The starting design is a 66-residue minibinder modelled against a lipocalin-like domain-containing protein from Algoriphagus.

Target sequence: MKTKLLPLFALFFILFSCNDDDEISPNAKIEGKYRYNSEGNMSWIDKTFNFVDVMEFKSDGTVTGESYTTDLGSDTILGYRGYFSGSYTIIEGKVTITYSKSYHMGVEDVNYIPKEELIQSQEEGYTSDYVNSEDYSQLSFICPSNAYCTFLPVYVKVN

Starting binder: DRRILIEKGVRVIAPFPFNLNPELAFPDATVPPGFELLEIEPRSATFVPGQAAWEVDVDVILRERR

Co-folded model of the target and the binder:
């Protein structure tokens, strides 16, 4: 009697992440939406607006943001001043954002434009630094050492 | 005649809402002793990606105090 050995091969090793519940990553701690708002006007018109800036951090190391304008006391978006996508790293509470794509208004005396009219930034590899508060409720902008910063925005976590 | 000093190419980071001229606050640390701030002239501005801010390149015009 003869025997034949049939070659069988097809094995995918699916590696599942183990439970890391005793390791809260910095990305998991920062994850969520942060908001900064201010009141003002970019032009000589007889009206004050609410300027809202939002960043959303995801645990996978990505971050997105939008800058939009509303009437005072309203949640209705009148238009946009900018938006972006990028990545971030966290080292000892210092958050560094690297921007992949960013869109903005030109240097104009308007308070917002339609989002689709924003122009893409030509800057490459731009980065910004923030410090996360100890309770992870705030992100405070760090002024570059070679610049003067006239205002230091503080984003508050909203979800 | 009082001397005029111009500091060129001063880098400023200013958040929205920012008016390039009348609302630009200039840090006192750039005003040398014996001089007073006369004028700030914005020369260019670039939107800082993702921060709702402007990077403004300014010239600072100073005048000698009497």
């Amino acid at each position: 009697m003869k025997t034949k050995l049939l070659p069988l091969f097809a094995l995918f090793f699916i590696l599942f992440s183990c439970n890391d519940d005793d390791e809260i990553s910095p990305n998991a701690k920062i994850e969520g939406k942060y908001r900064y708002n201010s009141e003002g006007n970019m032009s000589w018109i007889d009206k004050t607006f609410n300027f809202v800036d939002v960043m959303e951090f995801k645990s996978d190391g990505t971050v997105t943001g939008e800058s939009y304008t509303t009437d005072l006391g309203s949640d209705t978006i009148l238009g946009y001043r900018g938006y972006f996508s990028g990545s971030y790293t966290i080292i000892e509470g210092k958050v560094t954002i690297t921007y992949s794509k960013s869109y903005h208004m030109g240097v104009e005396d308007v308070n917002y434009i339609p989002k689709e009219e924003l122009i893409q930034s030509q800057e490459e590899g731009y980065t910004s630094d923030y410090v996360n508060s100890e309770d992870y409720s705030q992100l405070s902008f760090i002024c570059p050492s070679n610049a003067y910063c006239t205002f230091l925005p503080v984003y508050v976590k909203v979800n | 005649d009082r001397r005029i000093l111009i500091e060129k190419g001063v880098r400023v980071i200013a958040p929205f809402p920012f008016n390039l001229n009348p609302e630009l606050a200039f840090p006192d640390a750039t005003v040398p002793p014996g001089f007073e701030l006369l004028e700030i002239e914005p020369r260019s501005a670039t939107f800082v990606p993702g921060q709702a801010a402007w990077e403004v390149d300014v010239d600072v015009i100073l005048r000698e105090r009497r």

The binder's first strand pairs with the backbone of target Tyr148 and Thr150. The following loop lies against target Met42 and Phe151, while the second and third strands and their connecting loop reach target Tyr126, His104 and Asp53. All structures and binding outcomes here are computational estimates, and none has been measured. Each mutant carries one swap in the current lead, which is initially the starting design.

Problem: Binder Val48, in the second strand, rests on target Tyr126. Is Val48→Ile favourable or unfavourable for binding?

Solution: Neither; it is predicted to be neutral, and the current lead stays. Isoleucine meets the same tyrosine, so its extra carbon apparently adds little.

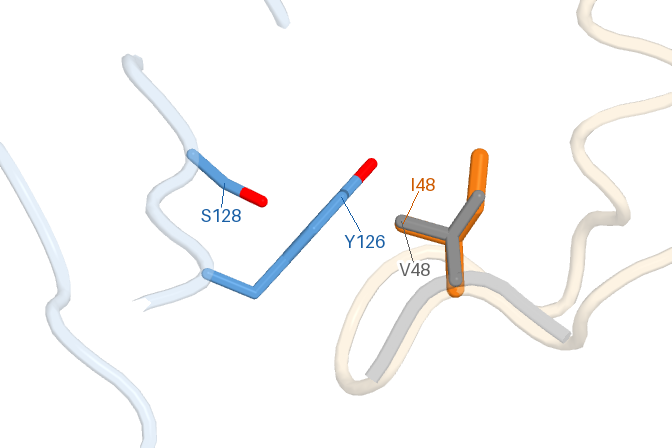
Val48→Ile beside target Tyr126 and Ser128, with the old side chain gray, the new one orange and target residues blue. Dashes in these pictures mark polar contacts in a single prediction; the text goes by what most predictions agree on, which may be fewer bonds.

Problem: Binder loop residue Pro49 touches target Tyr99, Ser102 and Tyr126, with a backbone hydrogen bond to Tyr99. The Pro49→Tyr mutant and the current lead bind about equally: true or false?

Solution: True, as predicted, so proline stays. Tyrosine keeps the hydrogen bond and lies against target Ser102 and His104, perhaps an even trade.

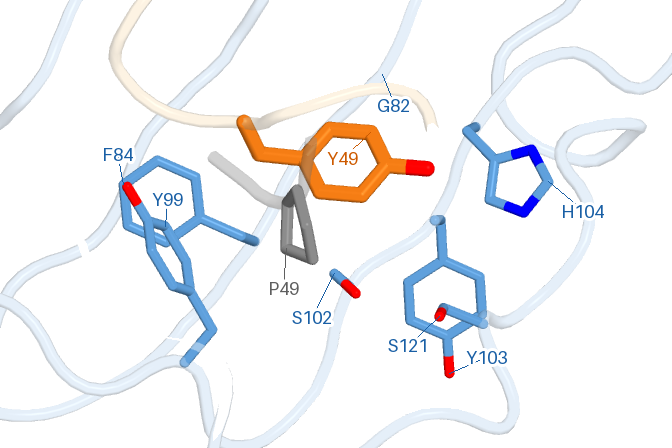
Pro49→Tyr among target Phe84, Tyr99, Ser102 and His104.

Problem: Val48→Leu moves the branch point of the side chain touching target Tyr126. Is this mutant worse at binding than the current lead?

Solution: No, it is predicted to be better and becomes the current lead. Leucine only grazes that tyrosine, but binder Phe47 moves from target His104 to Ser67 and Arg81. The benefit may come from this resettling of neighbours.

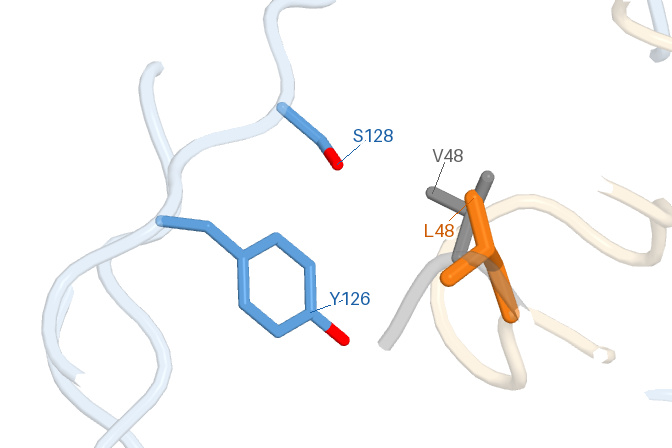
Val48→Leu near target Tyr126 and Ser128.

Problem: Binder Pro17, in a loop, contacts target Gly40, Asn41, Met42 and Phe51. Does Pro17→Tyr reduce affinity?

Solution: Yes, predicted affinity falls, and the swap is dropped. Tyrosine merely brushes target Val107, and the binder shifts. Proline's compact, rigid ring probably helps seat this loop.

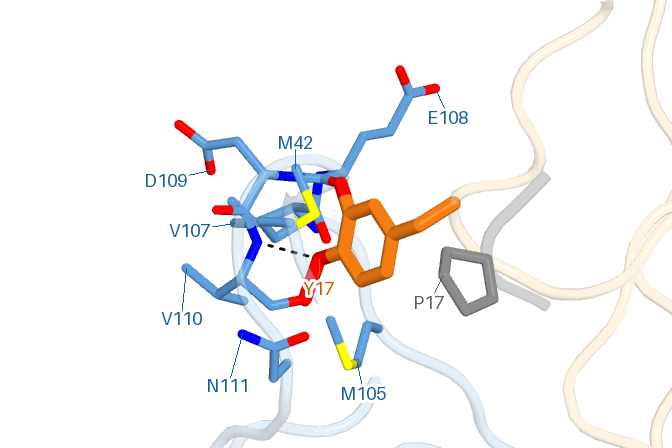
Pro17→Tyr near target Met42, Met105 and Val107, with the old binder laid onto the new pose.

Problem: Binder Ala52, in the third strand, touches target Tyr36 and Asp53 and makes a backbone hydrogen bond to target Tyr155. Is Ala52→Asp worth making?

Solution: Probably not; binding is predicted to fall, so alanine stays. Aspartate forms a salt bridge with target Arg81 but loses both tyrosine contacts and sits near the negative charge of target Asp53. Extra bulk and repulsion may both contribute.

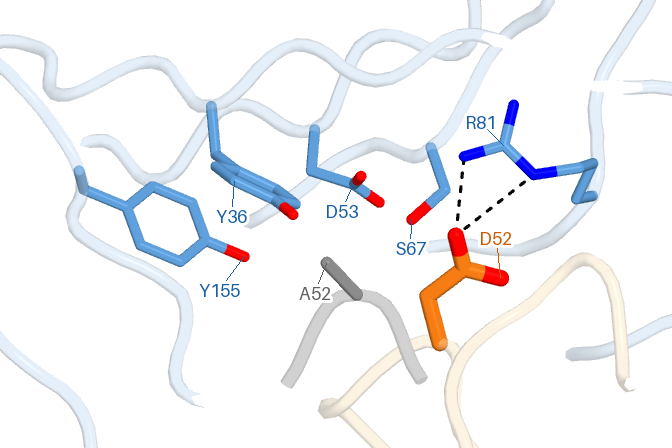
Ala52→Asp among target Tyr36, Asp53, Arg81 and Tyr155.

Problem: Binder loop residue Phe26 leans on target Tyr148. How is binding affected by Phe26→Arg?

Solution: Hardly at all in the prediction, and the current lead stands. Arginine finds no lasting target partner, suggesting that this aromatic contact is dispensable.

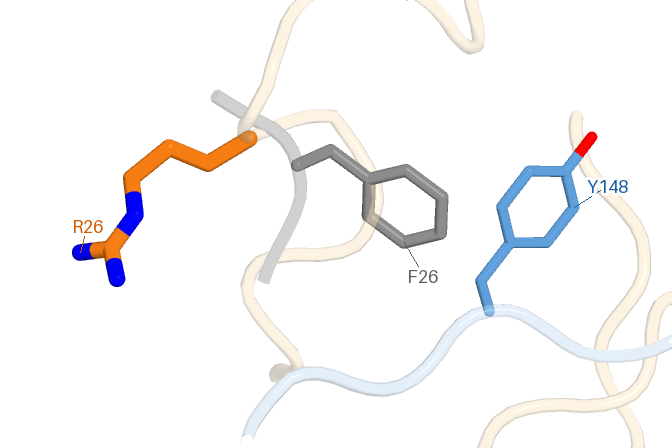
Phe26→Arg beside target Tyr148.

Problem: Binder loop residue Phe16 nestles among target Met42, Phe51, Arg81, Met105 and Asn111. Is Phe16→Ile favourable or unfavourable?

Solution: Unfavourable for predicted binding, so it is not kept. Isoleucine reaches only target Met42, and the binder shifts. Lost packing or the altered pose could matter, but this mutant cannot separate them.

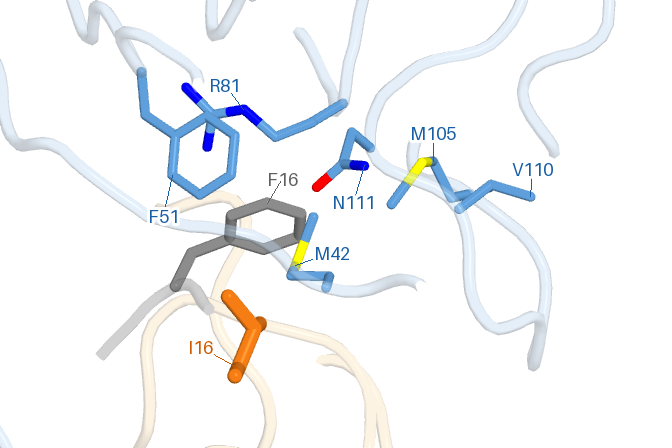
Phe16→Ile among target Met42, Phe51, Arg81 and Met105.

Problem: Ala52→Asn puts an uncharged amide where alanine meets target Tyr36, Asp53 and Tyr155. The mutant and the current lead bind about equally: true or false?

Solution: False; the mutant is predicted to bind worse and is set aside. Asparagine hydrogen-bonds to target Arg81 but loses both tyrosines, while binder Trp54 leaves target Met42 and Met105. Since aspartate also loses ground here, size or polarity seems a likelier cause than charge alone.

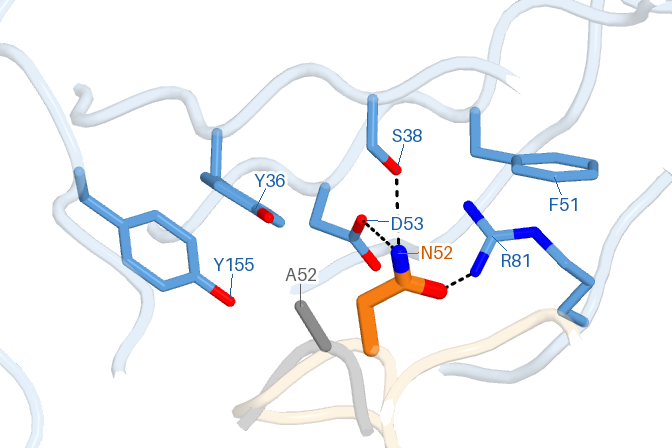
Ala52→Asn near target Tyr36, Asp53, Arg81 and Tyr155.

Problem: With binder Leu48 in place, neighbouring Pro49 lies against target Gly82, Tyr83 and Phe84, with a backbone hydrogen bond to target Ser67. Is the Pro49→Tyr mutant worse than this current lead?

Solution: Yes, its computed binding is worse, and proline remains. Tyrosine instead meets target Tyr99, Ser102 and Tyr126 and hydrogen-bonds to target Ser121. Proline's new seat may not accommodate the larger ring, which would explain why the same swap was neutral earlier.

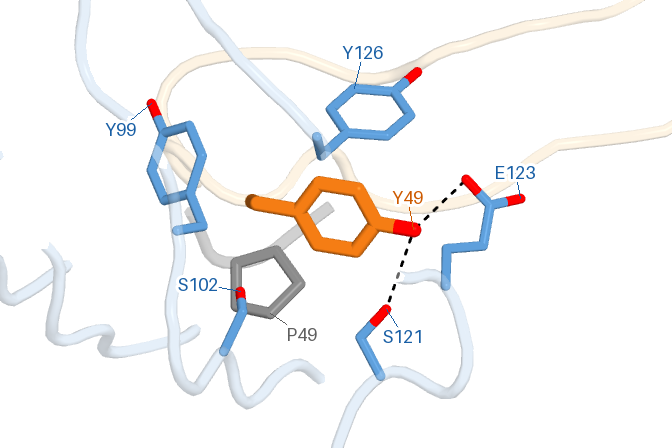
Pro49→Tyr near target Tyr99, Ser121 and Tyr126, with the old binder overlaid on the new pose.

Problem: Phe16→Asp replaces the ring touching target Met42, Phe51, Arg81, Met105 and Asn111 with a short, acidic side chain. Does it reduce affinity?

Solution: No, it raises predicted affinity, and this mutant becomes the current lead. Aspartate scarcely reaches target Met42, while binder Phe18, Leu24 and Ala52 gain contacts with target Val107, Thr150 and Pro153, respectively. The ring thus appears unnecessary, though the contacts do not clearly explain why aspartate helps where isoleucine hurts.

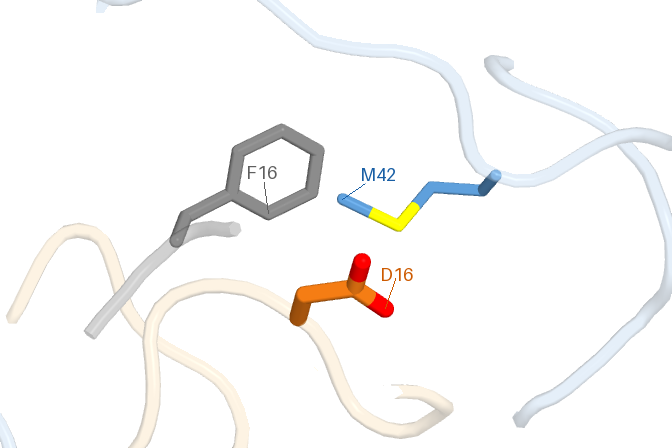
Phe16→Asp beside target Met42, with the old binder superimposed on the new pose.

Problem: Binder Ile13, in the first strand, touches target Cys149 and pairs with the backbone of target Tyr148 and Thr150. Is Ile13→Val worthwhile?

Solution: Not for binding; no change is expected, and isoleucine stays. Valine preserves these contacts, probably because both residues suit a strand and the hydrogen bonds use the binder's main chain.

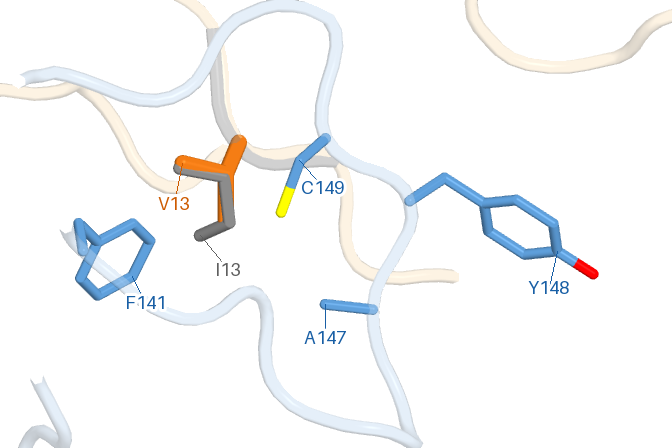
Ile13→Val among target Phe141, Ala147, Tyr148 and Cys149.

Problem: Binder Leu48 now only skims target His104. How does Leu48→Ala affect binding?

Solution: Predicted binding is much the same, so leucine is retained. Alanine makes the same faint contact, suggesting that bulk here matters little in the current lead.

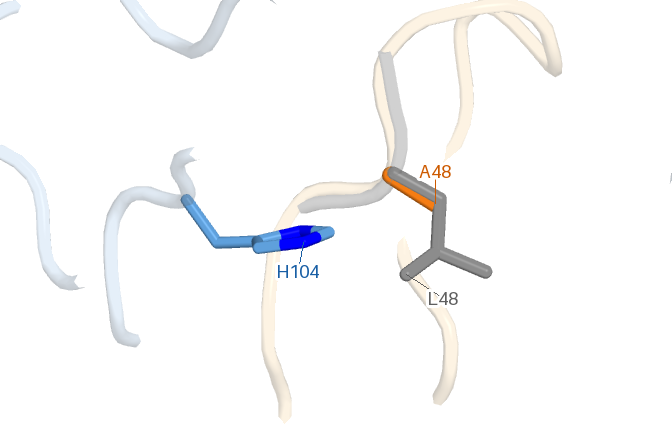
Leu48→Ala beside target His104.

Problem: Binder loop residue Thr30 sits against target Tyr148. Is Thr30→Asp favourable or unfavourable?

Solution: Favourable for predicted binding, and the swap joins the current lead. Aspartate keeps the contact and adds a hydrogen bond to that tyrosine, whose hydroxyl is a natural partner for a carboxylate. This may steady the region, since binder Pro27 now also touches target Tyr148, and binder Ala14 reaches target Thr150.

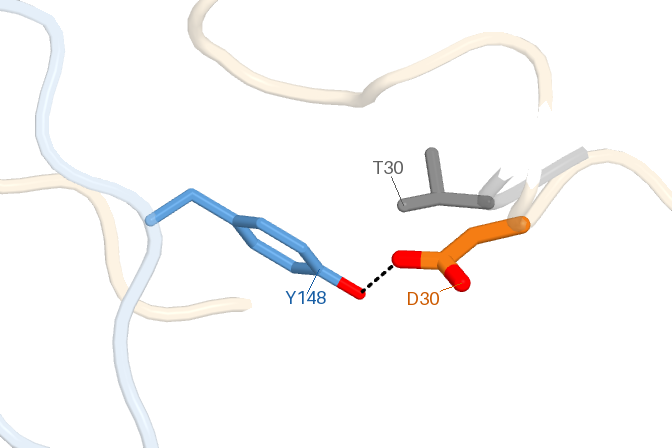
Thr30→Asp next to target Tyr148.

Problem: Binder Val12, in the first strand, lightly touches target Tyr148 and Thr150. The Val12→Tyr mutant and the current lead bind about equally: true or false?

Solution: False; modelled binding is worse, so valine stays. The new ring rests on target Tyr148, but binder Ala14 loses target Thr150. A large side chain may disturb the fit of the paired segments.

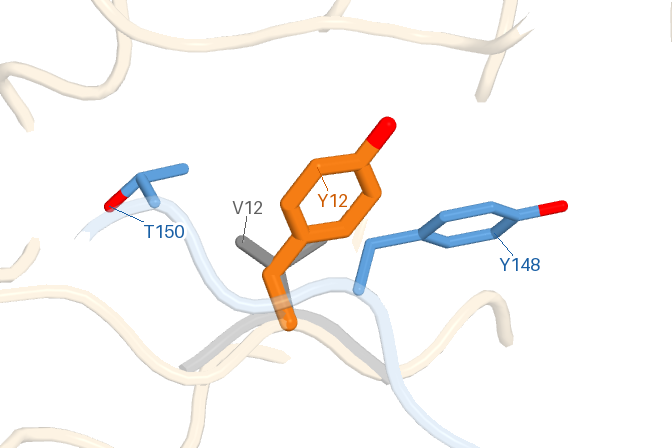
Val12→Tyr near target Tyr148 and Thr150.

Problem: Leu48→Val restores the starting residue where leucine grazes target His104. Is this mutant worse at binding than the current lead?

Solution: No, it is predicted to be equivalent, and leucine remains. Valine contacts target Tyr99 and Tyr126, while binder Phe47 loses backbone hydrogen bonds to target His104 and Met105. These changes may cancel, and leucine's earlier advantage seems to depend on the surrounding sequence.

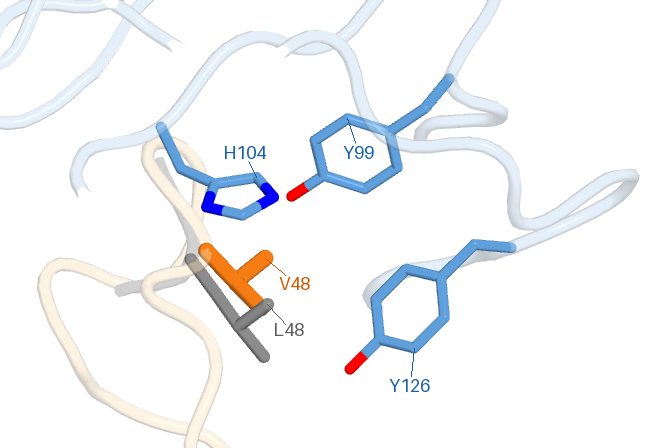
Leu48→Val among target Tyr99, His104 and Tyr126.

Problem: Binder Glu55, in the third strand, has no consistent target contact. Does Glu55→Asp reduce affinity?

Solution: No, predicted affinity holds steady, and the current lead is unchanged. Aspartate keeps the charge and likewise lacks a partner, so the shortening probably matters little.

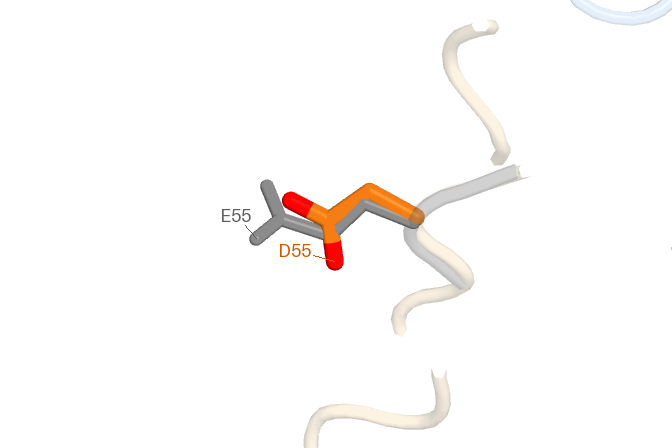
Glu55→Asp, with no target residue close enough to be drawn.

The best design overall carries Phe16→Asp, Thr30→Asp and Val48→Leu. It is predicted to bind far better than the start, and its interface is modelled with confidence.

Final binder: DRRILIEKGVRVIAPDPFNLNPELAFPDADVPPGFELLEIEPRSATFLPGQAAWEVDVDVILRERR

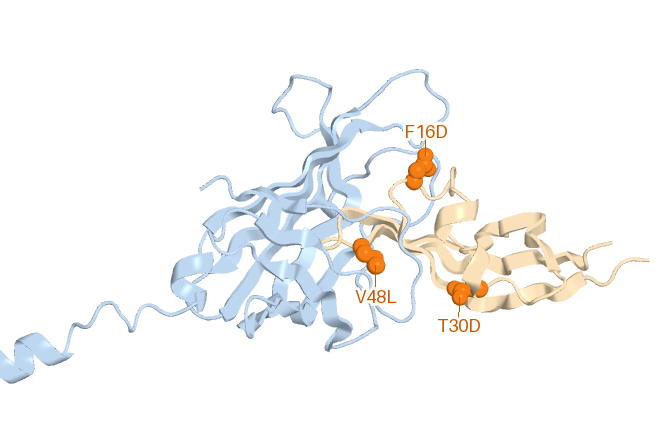
The final complex, with the target pale blue, the binder pale orange and side chains that differ from the start as orange spheres.

The predictions favour a binder whose Arg11 and Ile13 pair with the target backbone at Tyr148 and Thr150, with valine serving equally at binder position 13. Binder Val10, Phe26 and Pro27 gather around target Tyr148, and aspartate at binder position 30 adds a hydrogen bond to it. In a second patch, binder Phe47, Pro49, Ala52 and Trp54 cover target Arg81, Phe84, Asp53 and Met105, respectively.

Among the residues tried, the predictions prefer compact proline at binder positions 17 and 49 (the latter once Leu48 is present), small alanine at 52, and aspartate over either hydrophobic residue at 16. Binder positions 26 and 55 tolerate the swaps tried, and position 48 ultimately accepts leucine, valine or alanine. The swaps to avoid, on these predictions, are tyrosine at binder positions 12, 17 and 49, isoleucine at 16, and larger polar side chains at 52, even when they offer a new bond to target Arg81.